The target was the EfeO-type cupredoxin-like domain-containing protein from Nitrospira.

Target sequence: MRFPAAHRAIRSAGLCIGAGLLAACAAVSPGTDSVPTHHIQIQNGVTPQRLDVHVGDEIRWHNLRSEPVKISLLSHLSGSGVSCQTGFSSFGSLDDTATIPPNGYVSLCFSQAGSIQYNVWLNLDDPLRSMTPTARIVVSTRPT

Starting minibinder: DPFDFFFNNDDDGDGSSSYRIKQLRFLMEMVLEHARKKGLSDEELEKLIKEALKWFKEMQKAQQAQ

A model of the two together, with the target as the first chain:
Amino acid sequence: MRFPAAHRAIRSAGLCIGAGLLAACAAVSPGTDSVPTHHIQIQNGVTPQRLDVHVGDEIRWHNLRSEPVKISLLSHLSGSGVSCQTGFSSFGSLDDTATIPPNGYVSLCFSQAGSIQYNVWLNLDDPLRSMTPTARIVVSTRPT
Amino acid sequence: DPFDFFFNNDDDGDGSSSYRIKQLRFLMEMVLEHARKKGLSDEELEKLIKEALKWFKEMQKAQQAQ
């Protein structure tokens, strides 16, 4: 009885608690949110039109309109240049466009320094004349 | 050819012609999706494409003047 299965219970309960020794200190993980999140608002245009960030920062585009909008990145997105994404995936791969639902957001984290230009289409039912002026994100290396 | 001005734009600041290609691609995708949703005839679609390319050329001039 003790040999076949009793050791699994000790392993599961004791080791987890022991290894979780006040993981409360470590679980308040200072490293999980170590990078800022920058917010871009989309309403009648894109605000701000230029955003300066550092590598690894998160950028969120918030659609404040009651209709869906579409963002088109003019820079090529490679998997090695992006460390996070929400909404920029198509058919399981990274896409340079995203549709942002009403009152929703999409996001990217850039892992390489550079300049990213983009446009937003404010009215998907009238593609002519609904494109915002080209906006820019400048990604620099973090000072050490 | 409606795409000739696209490839004749050699304002080359770090891939600026590739930016115009992507903007044009995105515009055409939206025009075609709009035409599909509305059930536009071939004639209506041709008119829309011509209008879109004219607008795109004017928009590029405005961006370059900034």

All structures and binding outcomes here were predicted, and none came from measurement.

## Mutant 1: K22R and F26N

Both mutations lay in helix 2 of the starting binder, the first template. K22 had rested against target L74 and formed a salt bridge with target D96, while F26 had covered target K70, S72, T97 and W121. Predicted binding was improved, and this mutant became the template.

R22 kept both partners and added a hydrogen bond to the backbone of target L74, whereas N26 retained only target W121. Arginine's extra hydrogen-bond donors may have helped, but neither mutation was tested alone.

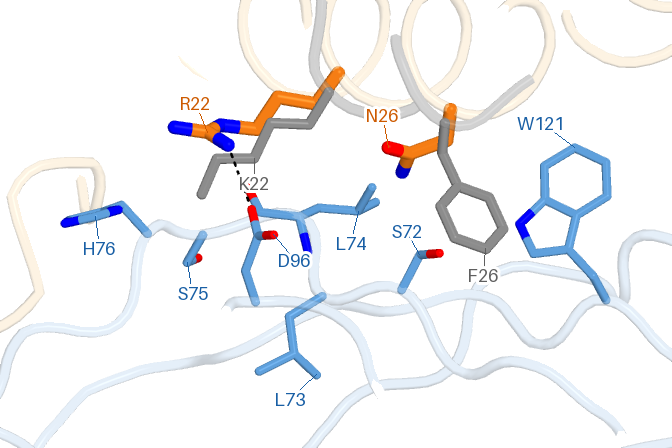
K22R and F26N near target S72, L74, D96 and W121, with old side chains in gray, new ones in orange and target residues in blue. These views use one predicted model apiece and draw its polar contacts as dashes; the text follows the consensus of the predictions, so the two can differ.

## Mutant 2: P2M

Methionine replaced P2, a loop residue near the binder's N-terminus with no lasting target contact. Predicted binding was essentially unchanged, so the template stayed. The binder settled in a different pose, but M2 found no partner either.

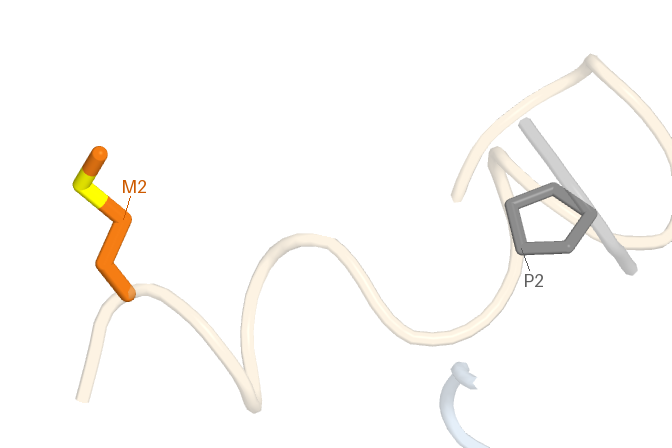
P2M, with the old binder overlaid on the new pose and no target residue near enough to draw.

## Mutant 3: A52I

In binder helix 3, isoleucine replaced A52, which had just grazed target L128. The mutant was inferior by the score and was dropped. It could not be placed confidently on the target, so its contacts were unknown. A bulkier side chain may not have fitted there.

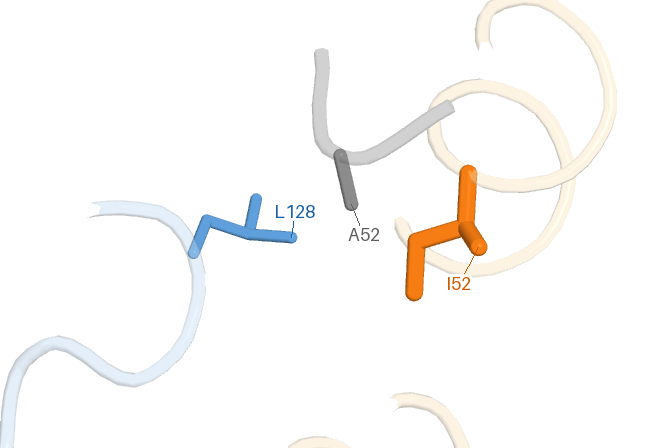
A52I beside target L128.

## Mutant 4: M30E

M30 in binder helix 2 had lain against target W121, L124 and P127. With glutamate in its place, predicted binding was reduced, and the template kept methionine.

E30 formed a salt bridge with target K70 and still touched W121, but left L124 and P127. Binder R25 also lost its bridge to target D96. The new ion pair probably did not repay the cost of placing a charge against a hydrophobic patch.

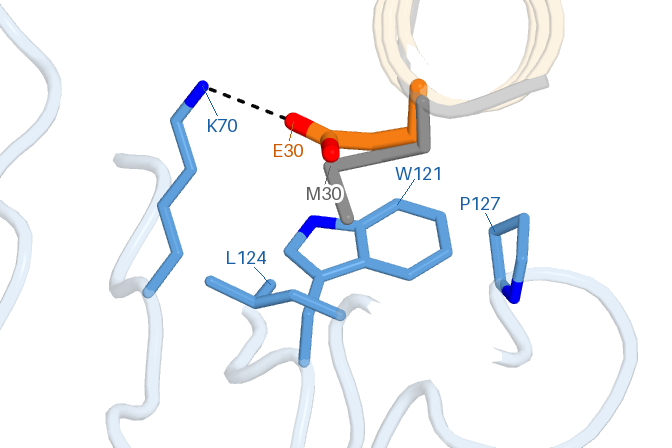
M30E with target K70, W121, L124 and P127.

## Mutant 5: R25M

This mutation removed the charge of R25, a helix 2 residue paired with target D96. The mutant was about level with the template by the score and was not kept. M25 had no regular partner, which suggested that the salt bridge had added little, as is common for ion pairs exposed to water.

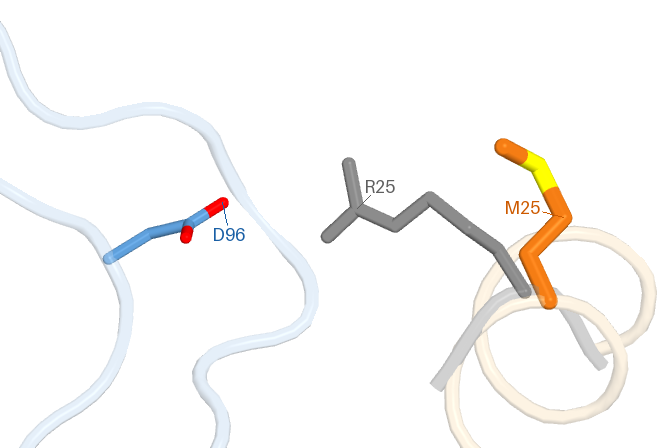
R25M and target D96.

## Mutant 6: D4E and A52L

Binder D4 in helix 1 had made no consistent target contact, and A52 had only brushed target L128. Together the mutations reduced predicted binding, and both were discarded.

E4 remained uninvolved. L52 pressed against target L128, and binder V31 reached target P127 and L128, but binder R25, W55 and M59 lost their contacts with target D96, R129 and M131, respectively. Taken with A52I, this suggested that bulk at position 52 disturbed the surrounding fit, although D4E was not excluded as a cause.

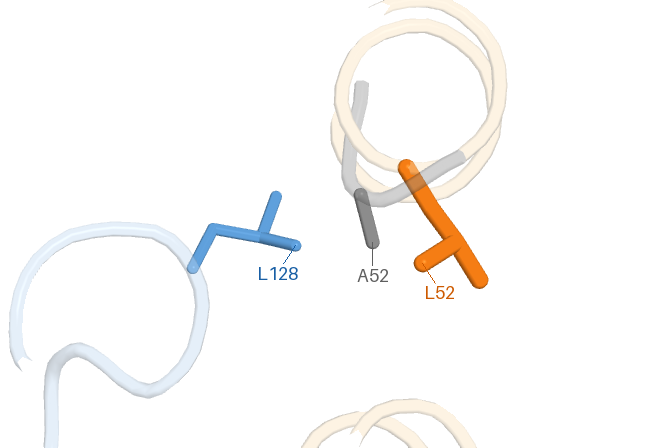
A52L next to target L128.

## Mutant 7: P2S

Serine was substituted for the binder's loop residue P2, which had no steady partner. Predicted binding hardly moved, and proline was retained. Like methionine before it, S2 did not engage the target.

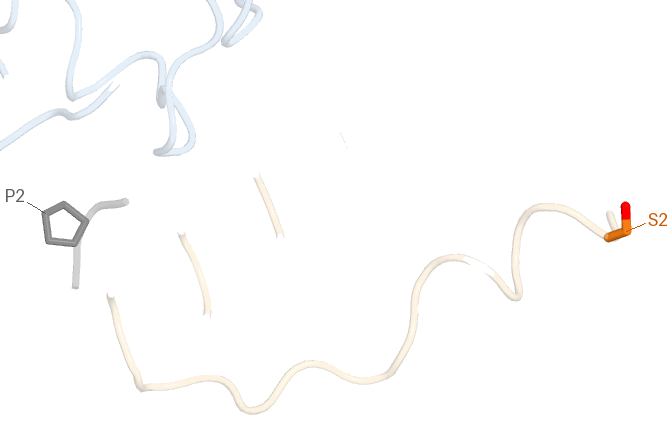
P2S, with the old binder superimposed on the new pose and no target residue in range.

## Mutant 8: F5L

F5 in binder helix 1, also without a persistent target contact, became leucine. The score left mutant and template about even, so the template stood. L5 gained no contact. The bridge from binder R25 to target D96 disappeared, again at no apparent cost.

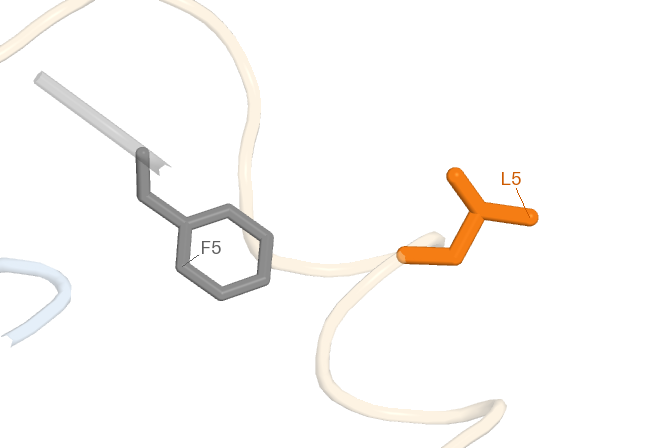
F5L, with the old binder laid over the new pose and no target residue close enough to show.

## Mutant 9: P2V and R22H

Binder P2 had lacked a stable contact, whereas R22 had leaned on target L74, hydrogen-bonded to its backbone and paired with target D96. This double mutant proved inferior by the score and was set aside.

V2 stayed free, and H22 kept only the packing against target L74. Histidine is shorter than arginine and mostly neutral, which could explain the loss of both polar interactions. Since position 2 had tolerated other mutations, R22H was the likelier cause.

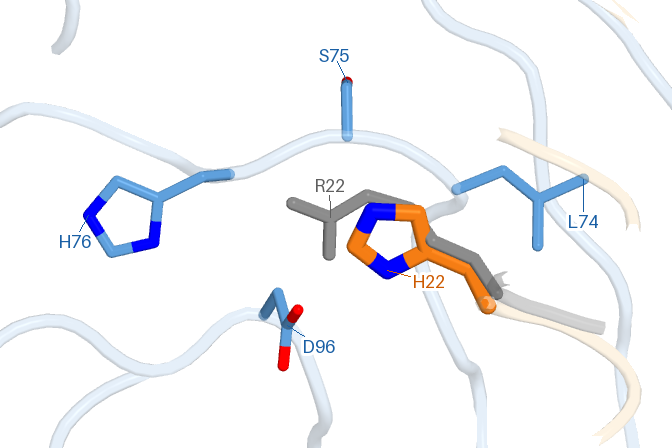
R22H with target L74, S75, H76 and D96.

## Mutant 10: M59F

Phenylalanine replaced M59, which had touched target M131 from binder helix 3. The mutant was superior by the score and became the template.

F59 spread across target M131, T132 and P133, and the binder shifted. Binder W55 and Q63 gained hydrogen bonds to the target backbone at L128 and T134, respectively. Binder R22 lost its bridge to target D96, and binder H34 its bond to the backbone of target D125. The broad, rigid ring probably covered this surface better than methionine had.

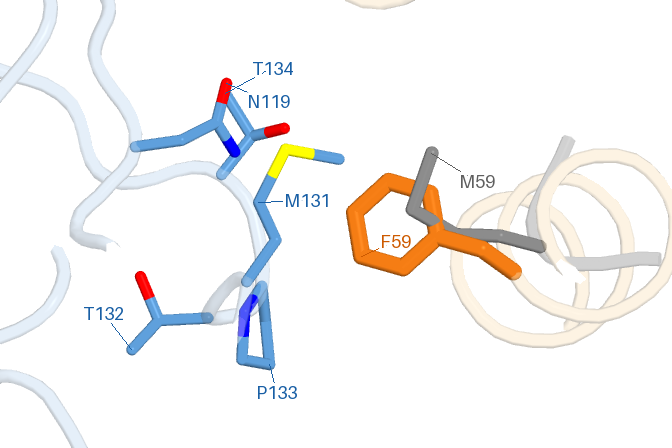
M59F against target M131, T132, P133 and T134.

## Mutant 11: K37Y and F59T

In the template, K37 of helix 2 only skimmed target D125, while F59 spanned target M131 to P133. Predicted binding was greatly reduced, and neither mutation was carried forward.

Y37 had no stable partner, and T59 scarcely reached target M131. In the altered pose, binder Q63 lost its bond to the backbone of target T134. New contacts from binder R22, E33 and H34 to target D96, K70 and D125, respectively, did not compensate. Loss of the ring at position 59 was the likely cause, though K37Y may have contributed.

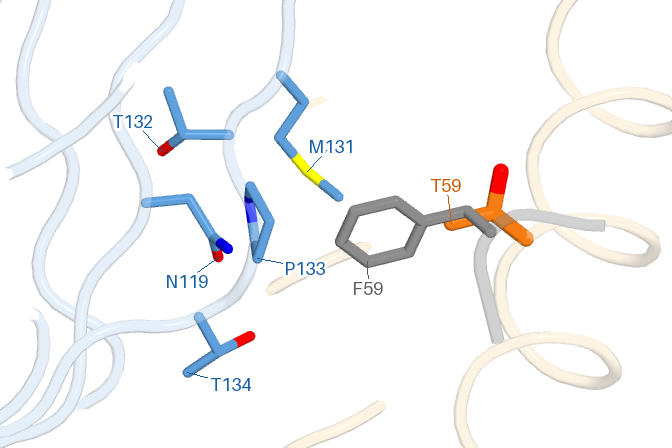
F59T with target M131, T132, P133 and T134.

## Mutant 12: W55F

W55 in binder helix 3 had contacted target L128, R129 and M131 and hydrogen-bonded to the L128 backbone. Changing it to phenylalanine improved predicted binding, giving a new template.

F55 still lay against target L128 and M131, without the hydrogen bond or the R129 contact. Binder V31 and H34 gained packing with target P127 and D125, respectively, and binder R22 traded its backbone bond to target L74 for the D96 bridge. The smaller ring may have let neighbouring side chains settle closer to the target.

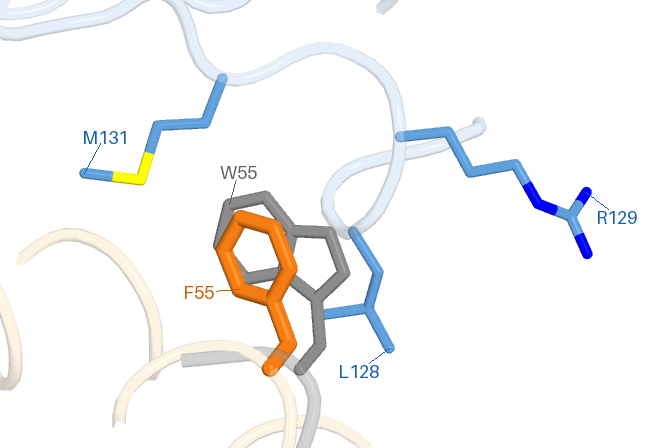
W55F among target L128, R129 and M131.

## Mutant 13: V31K

Lysine replaced V31, a helix 2 residue that had sat against target P127. The mutant was far inferior by the score, and valine stayed. No reliable binding pose emerged, so contacts could not explain the drop. A long, charged side chain plausibly clashed with the nonpolar surface at target P127 and L128.

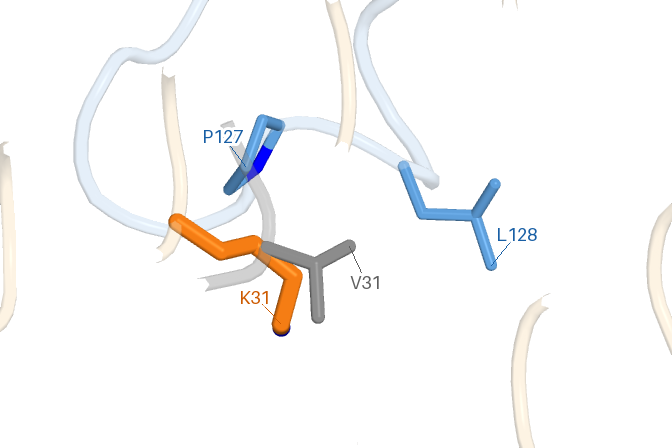
V31K near target P127 and L128.

## Mutant 14: N26R and L48V

Binder N26 had touched target W121, and L48 in helix 3 had made glancing contact with target L128. Predicted binding was reduced, leaving the template as it was.

R26 packed against and hydrogen-bonded to target S72 and paired with D96, but left W121. V48 still only grazed target L128. Binder R22 and V31 gained contacts, while binder K37 lost a salt bridge to target D125. Either mutation could have been responsible, and the added polar contacts were no guarantee of a gain.

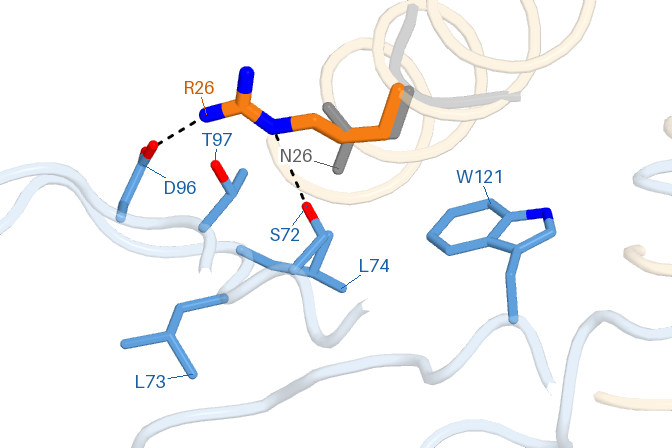
N26R with target S72, D96 and W121.

## Mutant 15: M30V

Binder M30, by now resting on target W121 and L124, was changed to valine. This mutant was superior by the score and took over as the template.

V30 touched only target W121. One helical turn away, binder N26 now met target S72 and hydrogen-bonded to the L73 backbone, while binder R22 and K37 lost their salt bridges. Unlike glutamate, valine kept the site nonpolar, and its compactness may have let helix 2 sit more snugly.

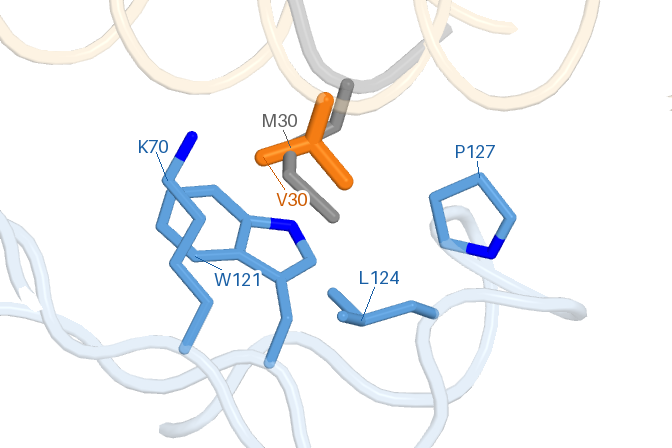
M30V with target K70, W121, L124 and P127.

## Mutant 16: E29Q

This mutation neutralized E29, a helix 2 residue with no regular target partner. Predicted binding stayed about the same, and the template was retained. Q29 made no lasting contact either. Binder F7 lost its contact with target Q112, and binder R22 its hydrogen bond to target H76, apparently with little effect.

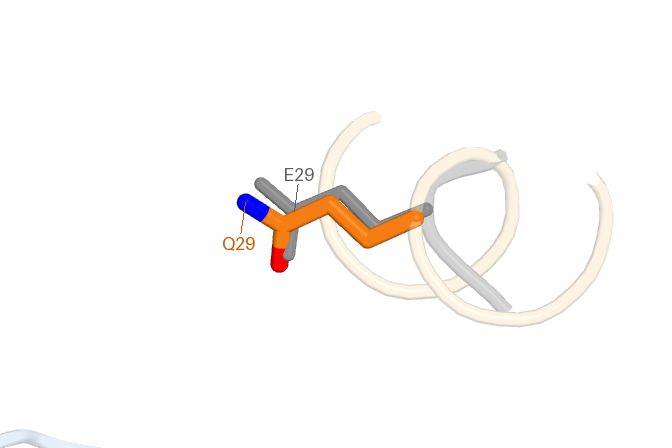
E29Q, with no target residue near enough to draw.

## Mutant 17: Y19F

Y19 in binder helix 2 had lain against target L74 and Q117. The phenylalanine mutant was comparable by the score and was not adopted. F19 kept both partners, suggesting that the hydroxyl was dispensable. The same binder F7 and R22 contacts were lost as with E29Q.

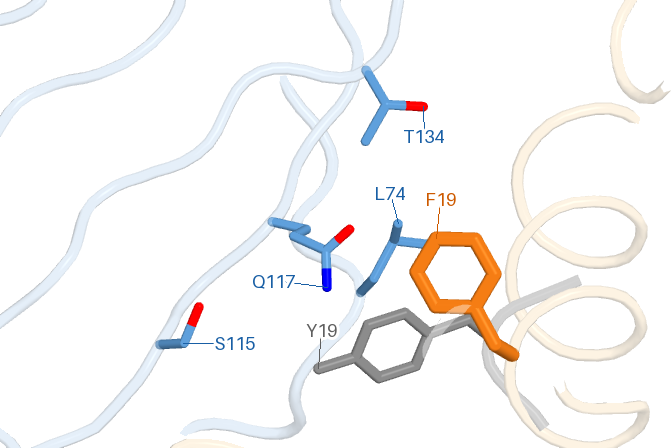
Y19F beside target L74, S115, Q117 and T134.

## Mutant 18: D14G and E29Q

Neither D14, in a binder loop, nor E29 had held on to the target. Predicted binding was largely unchanged, and neither mutation was kept. G14 and Q29 found no partners, the pose moved, and the same F7 and R22 contacts lapsed again. These two acidic side chains seemed to matter little.

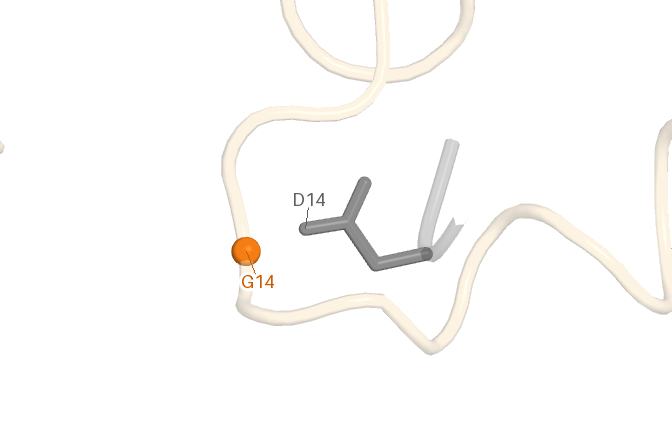
D14G, with the old binder overlaid on the new pose and no target residue in range.

## The best design

Mutant 15 was the best overall, carrying K22R, F26N, M30V, W55F and M59F. It was far superior to the starting binder by the score, and its interface was predicted with confidence.

Final sequence: DPFDFFFNNDDDGDGSSSYRIRQLRNLMEVVLEHARKKGLSDEELEKLIKEALKFFKEFQKAQQAQ

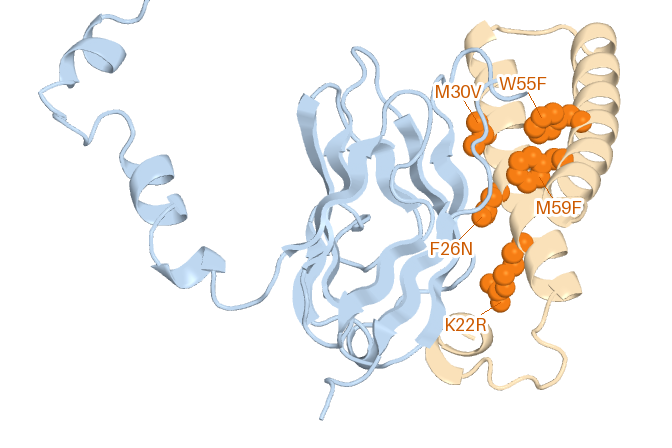
The final complex, with the target in pale blue, the binder in pale orange and side chains that differ from the start as orange spheres.

## What the target wanted

The predictions favored nonpolar side chains sized to their sites. On binder helix 3, these were F59 across target M131 to P133, F55 against L128 and M131, and a small A52 beside L128. On helix 2, they were compact valines at 30 and 31, facing target W121 and P127. The best design also had R22 beside target L74 and H76, and N26 at S72 and L73, though their separate contributions remained unresolved.

Several unmutated binder residues completed the modelled interface. F3, F6 and F7 covered the region around target S80 and F110, L27 met W121, and H34 met D125 and P127. Binder Q23 hydrogen-bonded to target N119 and T134, and binder Q63 to T134. Position 19 accepted either tyrosine or phenylalanine, and the neutral mutations at 2, 5, 14, 25 and 29 suggested freedom at those sites.

The predictions argued against glutamate at 30, lysine at 31 and extra bulk at 52, and less directly against histidine at 22 and threonine at 59. Overall, they favored a close hydrophobic fit over additional salt bridges.